# A minibinder against a Bacteroidota peroxiredoxin

The starting design is an 87-residue minibinder that lays two helices against a thioredoxin-dependent peroxiredoxin from Bacteroidota. Nothing here is measured in a lab: both the structures and the effects of substitutions are computed.

Target: MRALLSSLFMLSTFSIVAQHYPDKAVDISPLLIGEKVPKVILTHLSGKTDSLIAILAKQETVVIFYRGGWCPFCNVQLAELQAIESDILKLGYQIVAISPDSPENLKASLDKHKLNYQLLSDANMNVAQQFGIAFNVPENSKERLAKSSDGQNPGQLPVPSVFVFNKRGEIIFEYINPDYKKRIPGNLLLTVLKELKP

Starting design: GKIYIYLDGRLAFIIEEGESPVEAVRRAIRTDKPIVDKMRVLQRIMIIPGPNMTEEEELEAHLLIVRLFKANADEVFEQGREYQGKR

Computed backbone of the complex, before any changes:
Amino acid sequence: MRALLSSLFMLSTFSIVAQHYPDKAVDISPLLIGEKVPKVILTHLSGKTDSLIAILAKQETVVIFYRGGWCPFCNVQLAELQAIESDILKLGYQIVAISPDSPENLKASLDKHKLNYQLLSDANMNVAQQFGIAFNVPENSKERLAKSSDGQNPGQLPVPSVFVFNKRGEIIFEYINPDYKKRIPGNLLLTVLKELKP
Amino acid sequence: GKIYIYLDGRLAFIIEEGESPVEAVRRAIRTDKPIVDKMRVLQRIMIIPGPNMTEEEELEAHLLIVRLFKANADEVFEQGREYQGKR
């Protein structure tokens, strides 16, 4: 009995190295309302890295995860978010939008939509993984993701999501839809942000 | 309008016609099982609007979640810290 358990532990050690992520968007397990921002870094347009914890500590923050500038639904969302940015700022929130696009592709999105809010790179998908919103894509999607991330993306996408954080880095609201074509309506977001005020 | 409610990444139920968003959320968080309370279920709900759901119905469902969170915020943050300590 002890020898069998020892052999099982040795085999399990070799087998446990691989991380498992879902193959379908509906099977993700996101962070919960009430949890704190994980210890993760993101890359600015300049290529400089920054701590998400440090970014969130400056202001209540609307964090948007999107698929990339190649996605037509994401482009509509980025533009619509820009249209309501001044209202979001007046409510006391900043906006941070995160995708696995490389810094170069983020700059293209910024210039295309004339965005005033921050775009940050999660090219290797580590931030989306720590948020519990990463899923594996089919083989025929991997070439595009490798291209848009300068080869850093391990073949995954984030489920489009909105997380609202207080200044302590605690999650106070989530909007998550496994259907990548659906995005939070602007009026819904504004109404929720107002309701979240004390 | 229909709301699709997922719990821990699985489709749990579809809101029936004539059921209010409040009734649907309360049904989702109700449990006879001893290990689940309303706050743990509420924190895990993903609300996914069906094809015929109006923006007003979707908003009502999300506002209920926000109001329940605000009414129980200290407990929600305490539970969040506990879950993170276990991750």

Binder helix 3 makes most of the contacts. Its E58, H62, V66 and F69 cross the target strand carrying I172, F173 and Y175, while its L59, L63 and R67 follow the target helix from L188 to E195. Further along, binder V76, F77, Y83 and the terminal R87 meet the target loop around L32 to E35. Binder helix 2 also reaches that loop, through Q43 and R44. Below, residues are the binder's unless marked as the target's.

## Helix 3 along the target's helix and strand

The L59V mutant comes out as inconsequential for predicted binding, so the starting design stays. Valine touches target L188 and T191 just as leucine does, which suggests that a shorter hydrophobic side chain is enough here.

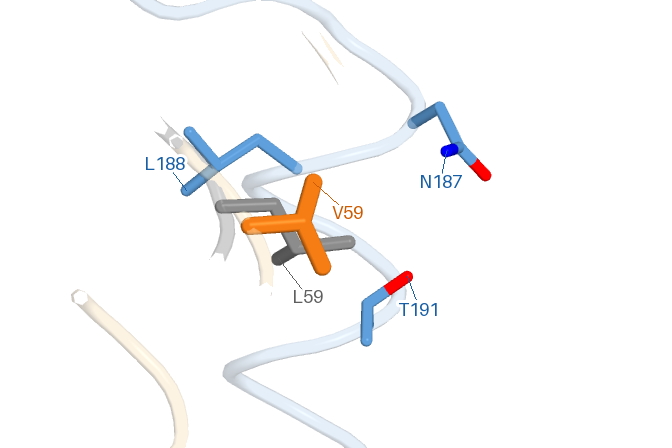
L59V beside target N187, L188 and T191, with the old side chain gray, the new one orange and target residues blue. Here and below, any dashes link polar atoms that lie close in one sampled model; the description keeps to bonds found in a majority of the models.

The verdict on E58F, H62L and R87H together is greatly reduced predicted binding. Beforehand, E58 hydrogen-bonds to target Y175, H62 lies against target F173, Y175 and L188, and R87 forms a salt bridge with target E35. The mutant cannot be placed reliably on the target. Disrupted polar pairings are a plausible cause, but no single substitution can be blamed.

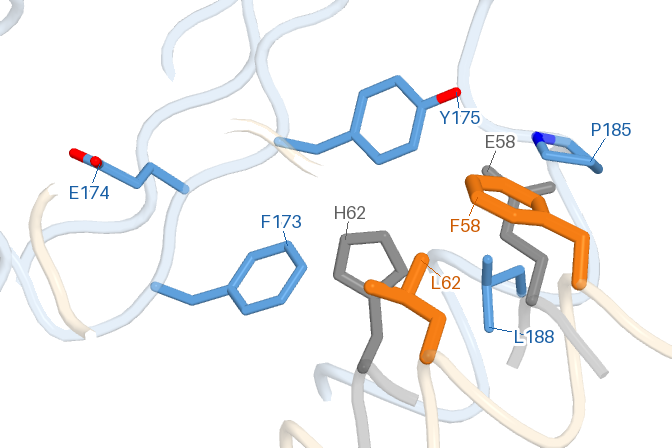
H62L and E58F with target F173, Y175 and L188.

## Strand 2 and helix 2

L11V appears to boost predicted binding, and the mutant becomes the best design so far. Neither side chain at this strand 2 position keeps a contact with the target, but Y6 now rests against target I28 and P30. The benefit may be indirect, with the smaller residue letting the binder settle differently.

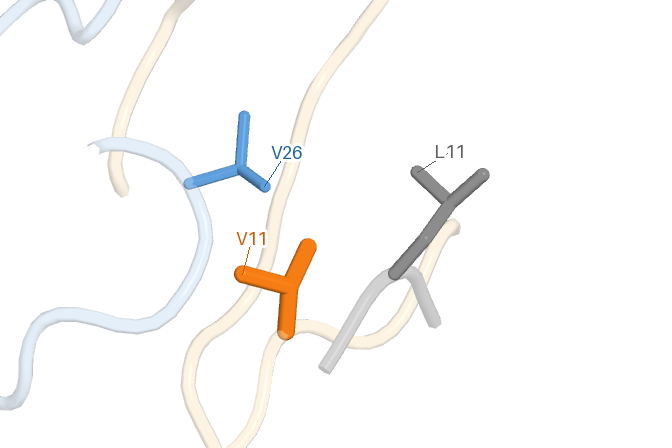
L11V near target V26, with the old binder laid onto the new pose.

The call for M39F is that predicted binding is down. Neither methionine nor phenylalanine at this helix 2 position holds a contact with the target, so the contacts leave the loss unexplained.

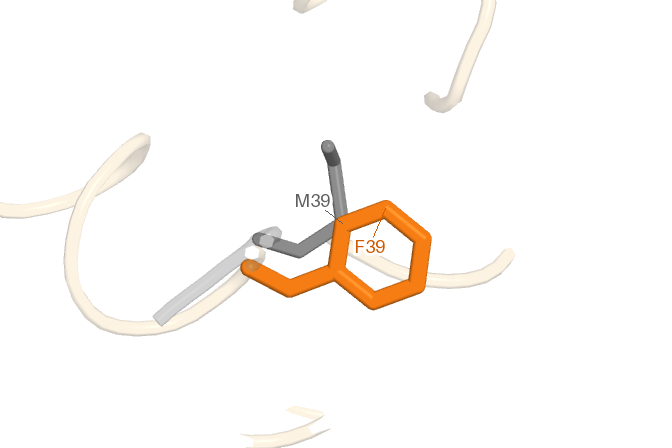
M39F, with no target residue close enough to draw.

## The two ends of helix 3

With V76L, the binder is predicted to hold the target far less tightly. Valine sits against target I33, whereas leucine only grazes target G34, and Y6 loses target I28 and P30. Both side chains are hydrophobic, so shape is the likely problem.

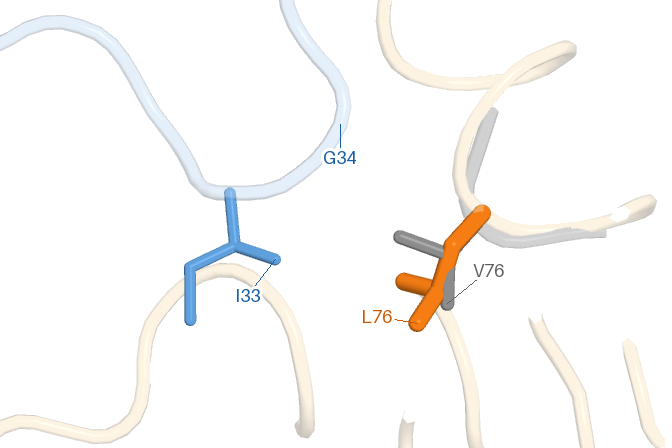
V76L beside target I33 and G34.

The E55V mutant is expected to keep about the affinity of the best design so far, and is not carried forward. Either side chain leans on target P185, so the charge seems dispensable. Y6 slips off target I28 at no evident cost.

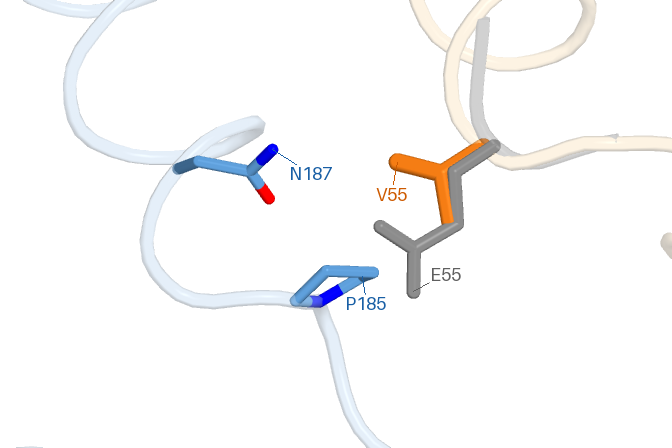
E55V beside target P185 and N187.

V76R is judged detrimental to predicted binding. Arginine gives up target I33 and finds no lasting partner, while Y6 loses target I28 and P30 and F69 loses target I172. A long, charged side chain probably suits this nonpolar spot poorly.

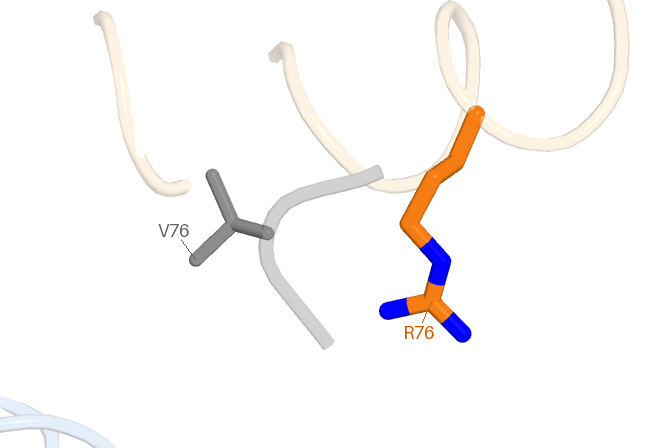
V76R, with the old binder laid onto the new pose.

## Helix 2, the target loop and the target strand

For V36I, G50L and E58Q together, the verdict is greatly improved predicted binding, and all three join L11V in the best design so far. The longer I36 reaches target L32, which valine did not. Q58 keeps the hydrogen bond to target Y175 without the charge, though it no longer touches target L188. Position 50 has no persistent contact before or after.

Elsewhere, M39 gains target I33, R40 gains target L32, and Q43 moves a hydrogen bond from the backbone of target I33 to that of target P30. Y6 lets go of target I28 and P30, so those contacts are evidently optional. Better seating of helix 2 on the loop could explain the gain, but the credit cannot be divided among the substitutions.

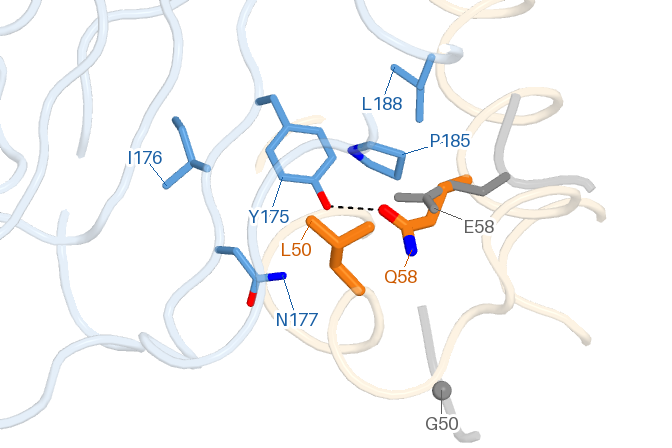
E58Q and G50L with target Y175, I176, P185 and L188.

Combining M39E, L50V and R87Y appears to compromise predicted binding severely. M39 had covered target I33, while R87 had paired with target E35 and hydrogen-bonded to the backbone of target S29 and P30. No dependable bound structure emerges. A charge beside the isoleucine and the loss of arginine's polar contacts are both reasonable suspects.

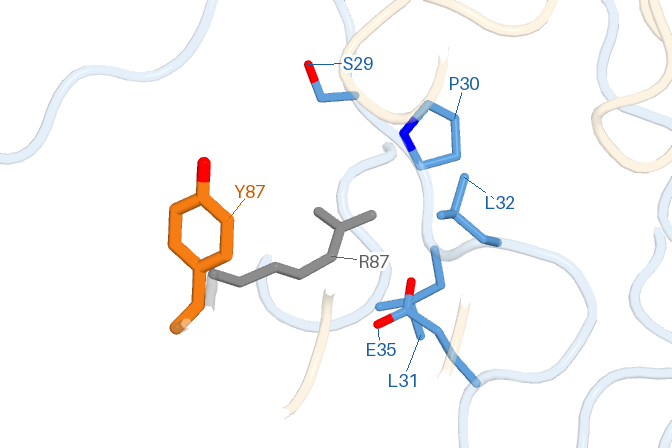
R87Y with target S29, P30 and E35.

For Q43L, the call is that predicted binding is flat, so glutamine stays. Leucine still lies against target P30 and L32, but gives up hydrogen bonds to target E174 and the backbone of target P30 and L31. Those bonds may add little on balance, since polar groups must shed water to form them.

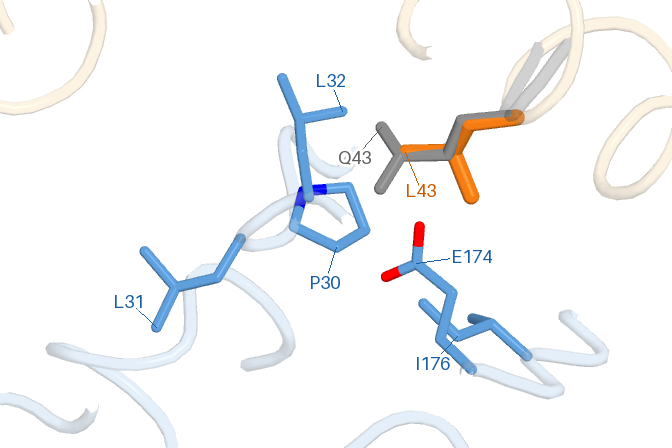
Q43L among target P30, L31, L32 and E174.

## Helix 3 and the tail across the site

With L63Y, V76Y and R87G, the binder is modelled as binding far less tightly. Y63 keeps target T191 but loses target E195, and G87 forfeits all of arginine's contacts. Y76 retains target I33, adds a hydrogen bond to its backbone and touches target G34. Meanwhile I36 leaves target L32, and Q43 shifts from target P30 back to I33. The new contacts apparently cannot make up for those lost.

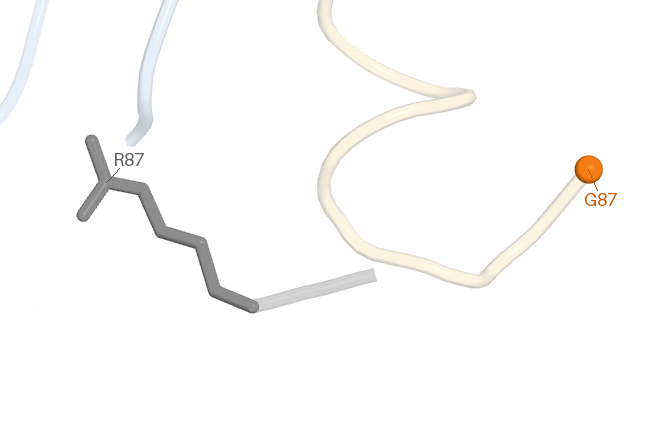
R87G, with the old binder laid onto the new pose.

The mutant carrying L59A, V66I and G80R is expected to lose a great deal of affinity. A59 no longer reaches target T191, and I66 trades target L196 for V192. R80 presses on target G34 and E35, which glycine only brushed, and forms a salt bridge with target E170, but sits near the like charge of target K36. F69 loses target L196 and V76 loses target I33, so disturbed hydrophobic packing may outweigh the new ion pair.

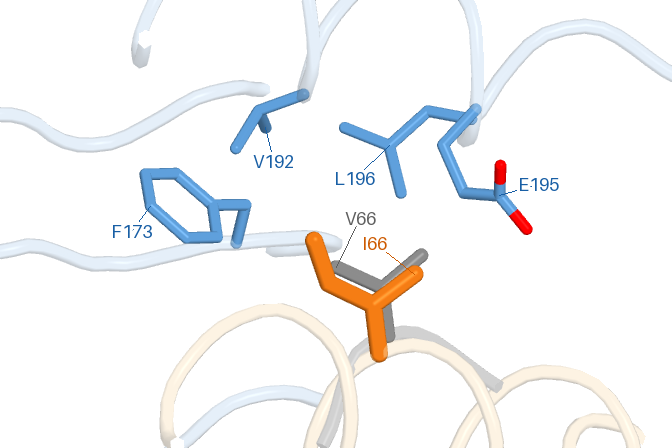
V66I among target F173, V192, E195 and L196.

Taken together, R44I, V76D and G80K are computed to be detrimental. R44's hydrogen bonds to the backbone of target V26 and I28 disappear, as does V76's contact with target I33, and none of the new side chains settles on the target. F69 and K70 also lose target L196, and F77 loses target E170, suggesting that helix 3 loosens.

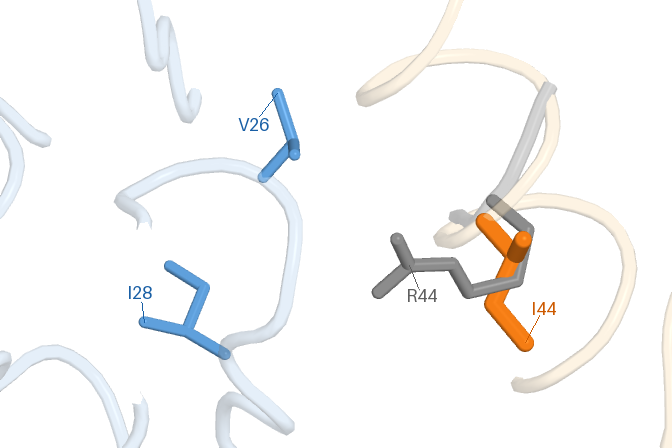
R44I beside target V26 and I28.

The verdict on R10K, R67K and G80A is essentially unchanged predicted binding, and none is kept. Position 10 stays off the interface. K67 only skims target E195, where arginine made a salt bridge, and A80 fits more fully against target G34 and E35. Q43's packing against target E174 and K70's against target L196 drop away. These conservative substitutions may each matter little, or their effects may cancel.

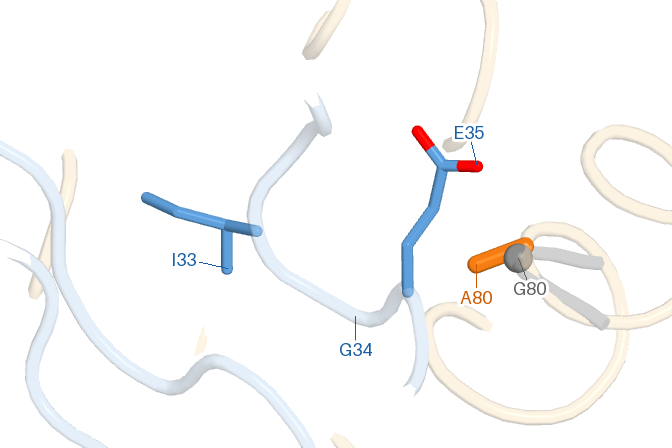
G80A beside target I33, G34 and E35.

## The hydrophobic positions of helices 2 and 3

The set I36F, L59Y and V76L appears to compromise predicted binding badly. Beforehand, I36 meets target L32, L59 meets target L188 and T191, and V76 meets target I33. The mutant's placement is too uncertain to read contacts from. Crowding is plausible, but V76L was already very damaging alone in an earlier design, so the aromatic rings need not be responsible.

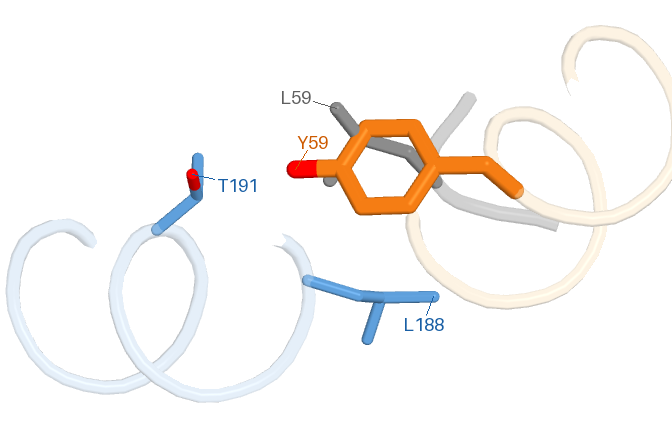
L59Y with target L188 and T191, the mutant laid onto the earlier design's pose.

The call for L50Q is that predicted binding is level, and leucine stays. Neither residue engages the target consistently, so this position does not seem to need a hydrophobic side chain.

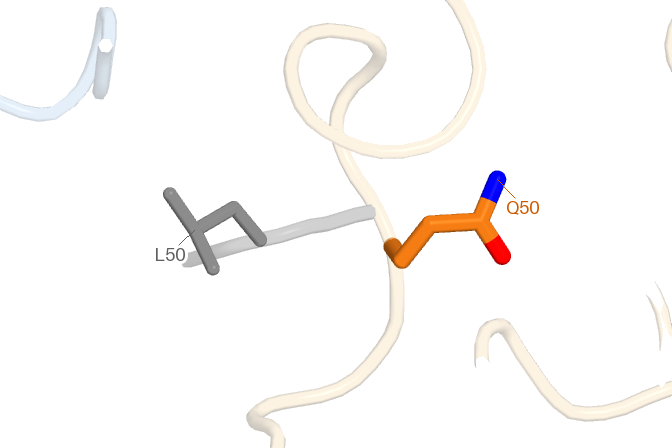
L50Q, with the old binder laid onto the new pose.

With I36F, I47F and F77Y, the binder is predicted to bind much less tightly. All three original residues are at the interface: I36 against target L32, I47 against target P30, I176 and P178, and F77 against target G34, E170 and I172. The mutant has no trustworthy bound arrangement. Each substitution adds bulk and might overfill its site. I36F occurs in two poor mutants but never alone, so its role remains open.

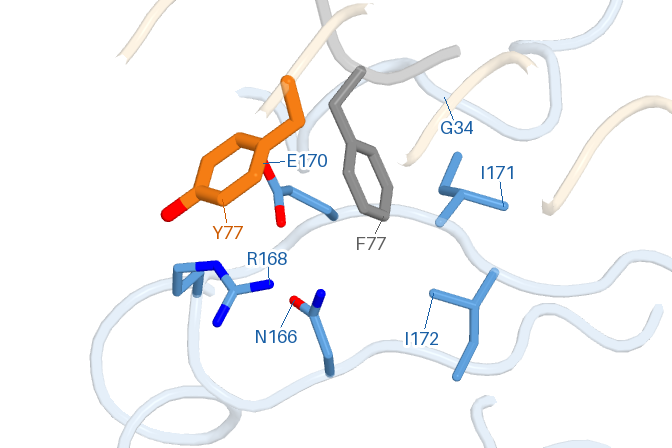
F77Y with target G34, E170 and I172, the mutant laid onto the earlier design's pose.

## The whole interface

The best design overall carries L11V, V36I, G50L and E58Q. It is predicted to bind far better than the start, with a confidently modelled interface.

Final design: GKIYIYLDGRVAFIIEEGESPVEAVRRAIRTDKPIIDKMRVLQRIMIIPLPNMTEEEQLEAHLLIVRLFKANADEVFEQGREYQGKR

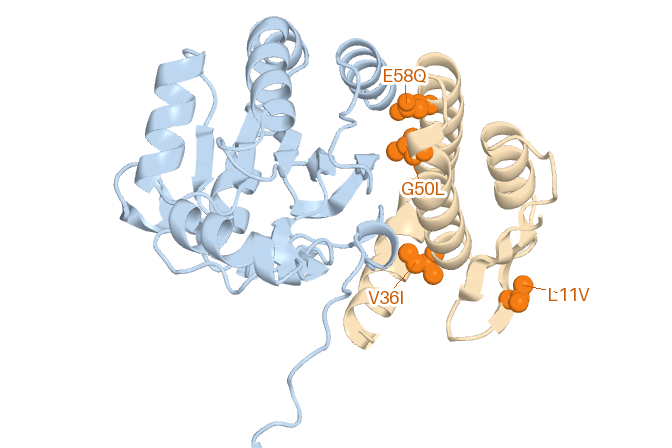
The final complex, with the target pale blue, the binder pale orange and side chains that differ from the start as orange spheres.

The predictions favor a binder that covers the target's I172 to Y175 strand and neighboring helix while holding the loop at target L32 and I33. H62, V66, F69 and F77 supply largely aromatic and hydrophobic cover, with Q58 hydrogen-bonding to target Y175. At the loop, the favored design uses nonaromatic hydrophobic residues at 36, 39, 47 and 76, and arginines at 44 and 87 to engage the backbone, R87 also pairing with target E35. Most of these assignments rest on contacts and grouped substitutions.

The clearest individual preferences are valine at 76 and, away from the interface, valine over leucine at 11. Positions 43, 50, 55 and 59 each tolerate the single substitution tried. The predictions argue against larger or charged residues at 76, phenylalanine at 39 and, less certainly, combinations that remove R87 or add aromatic bulk where side chains already meet the target.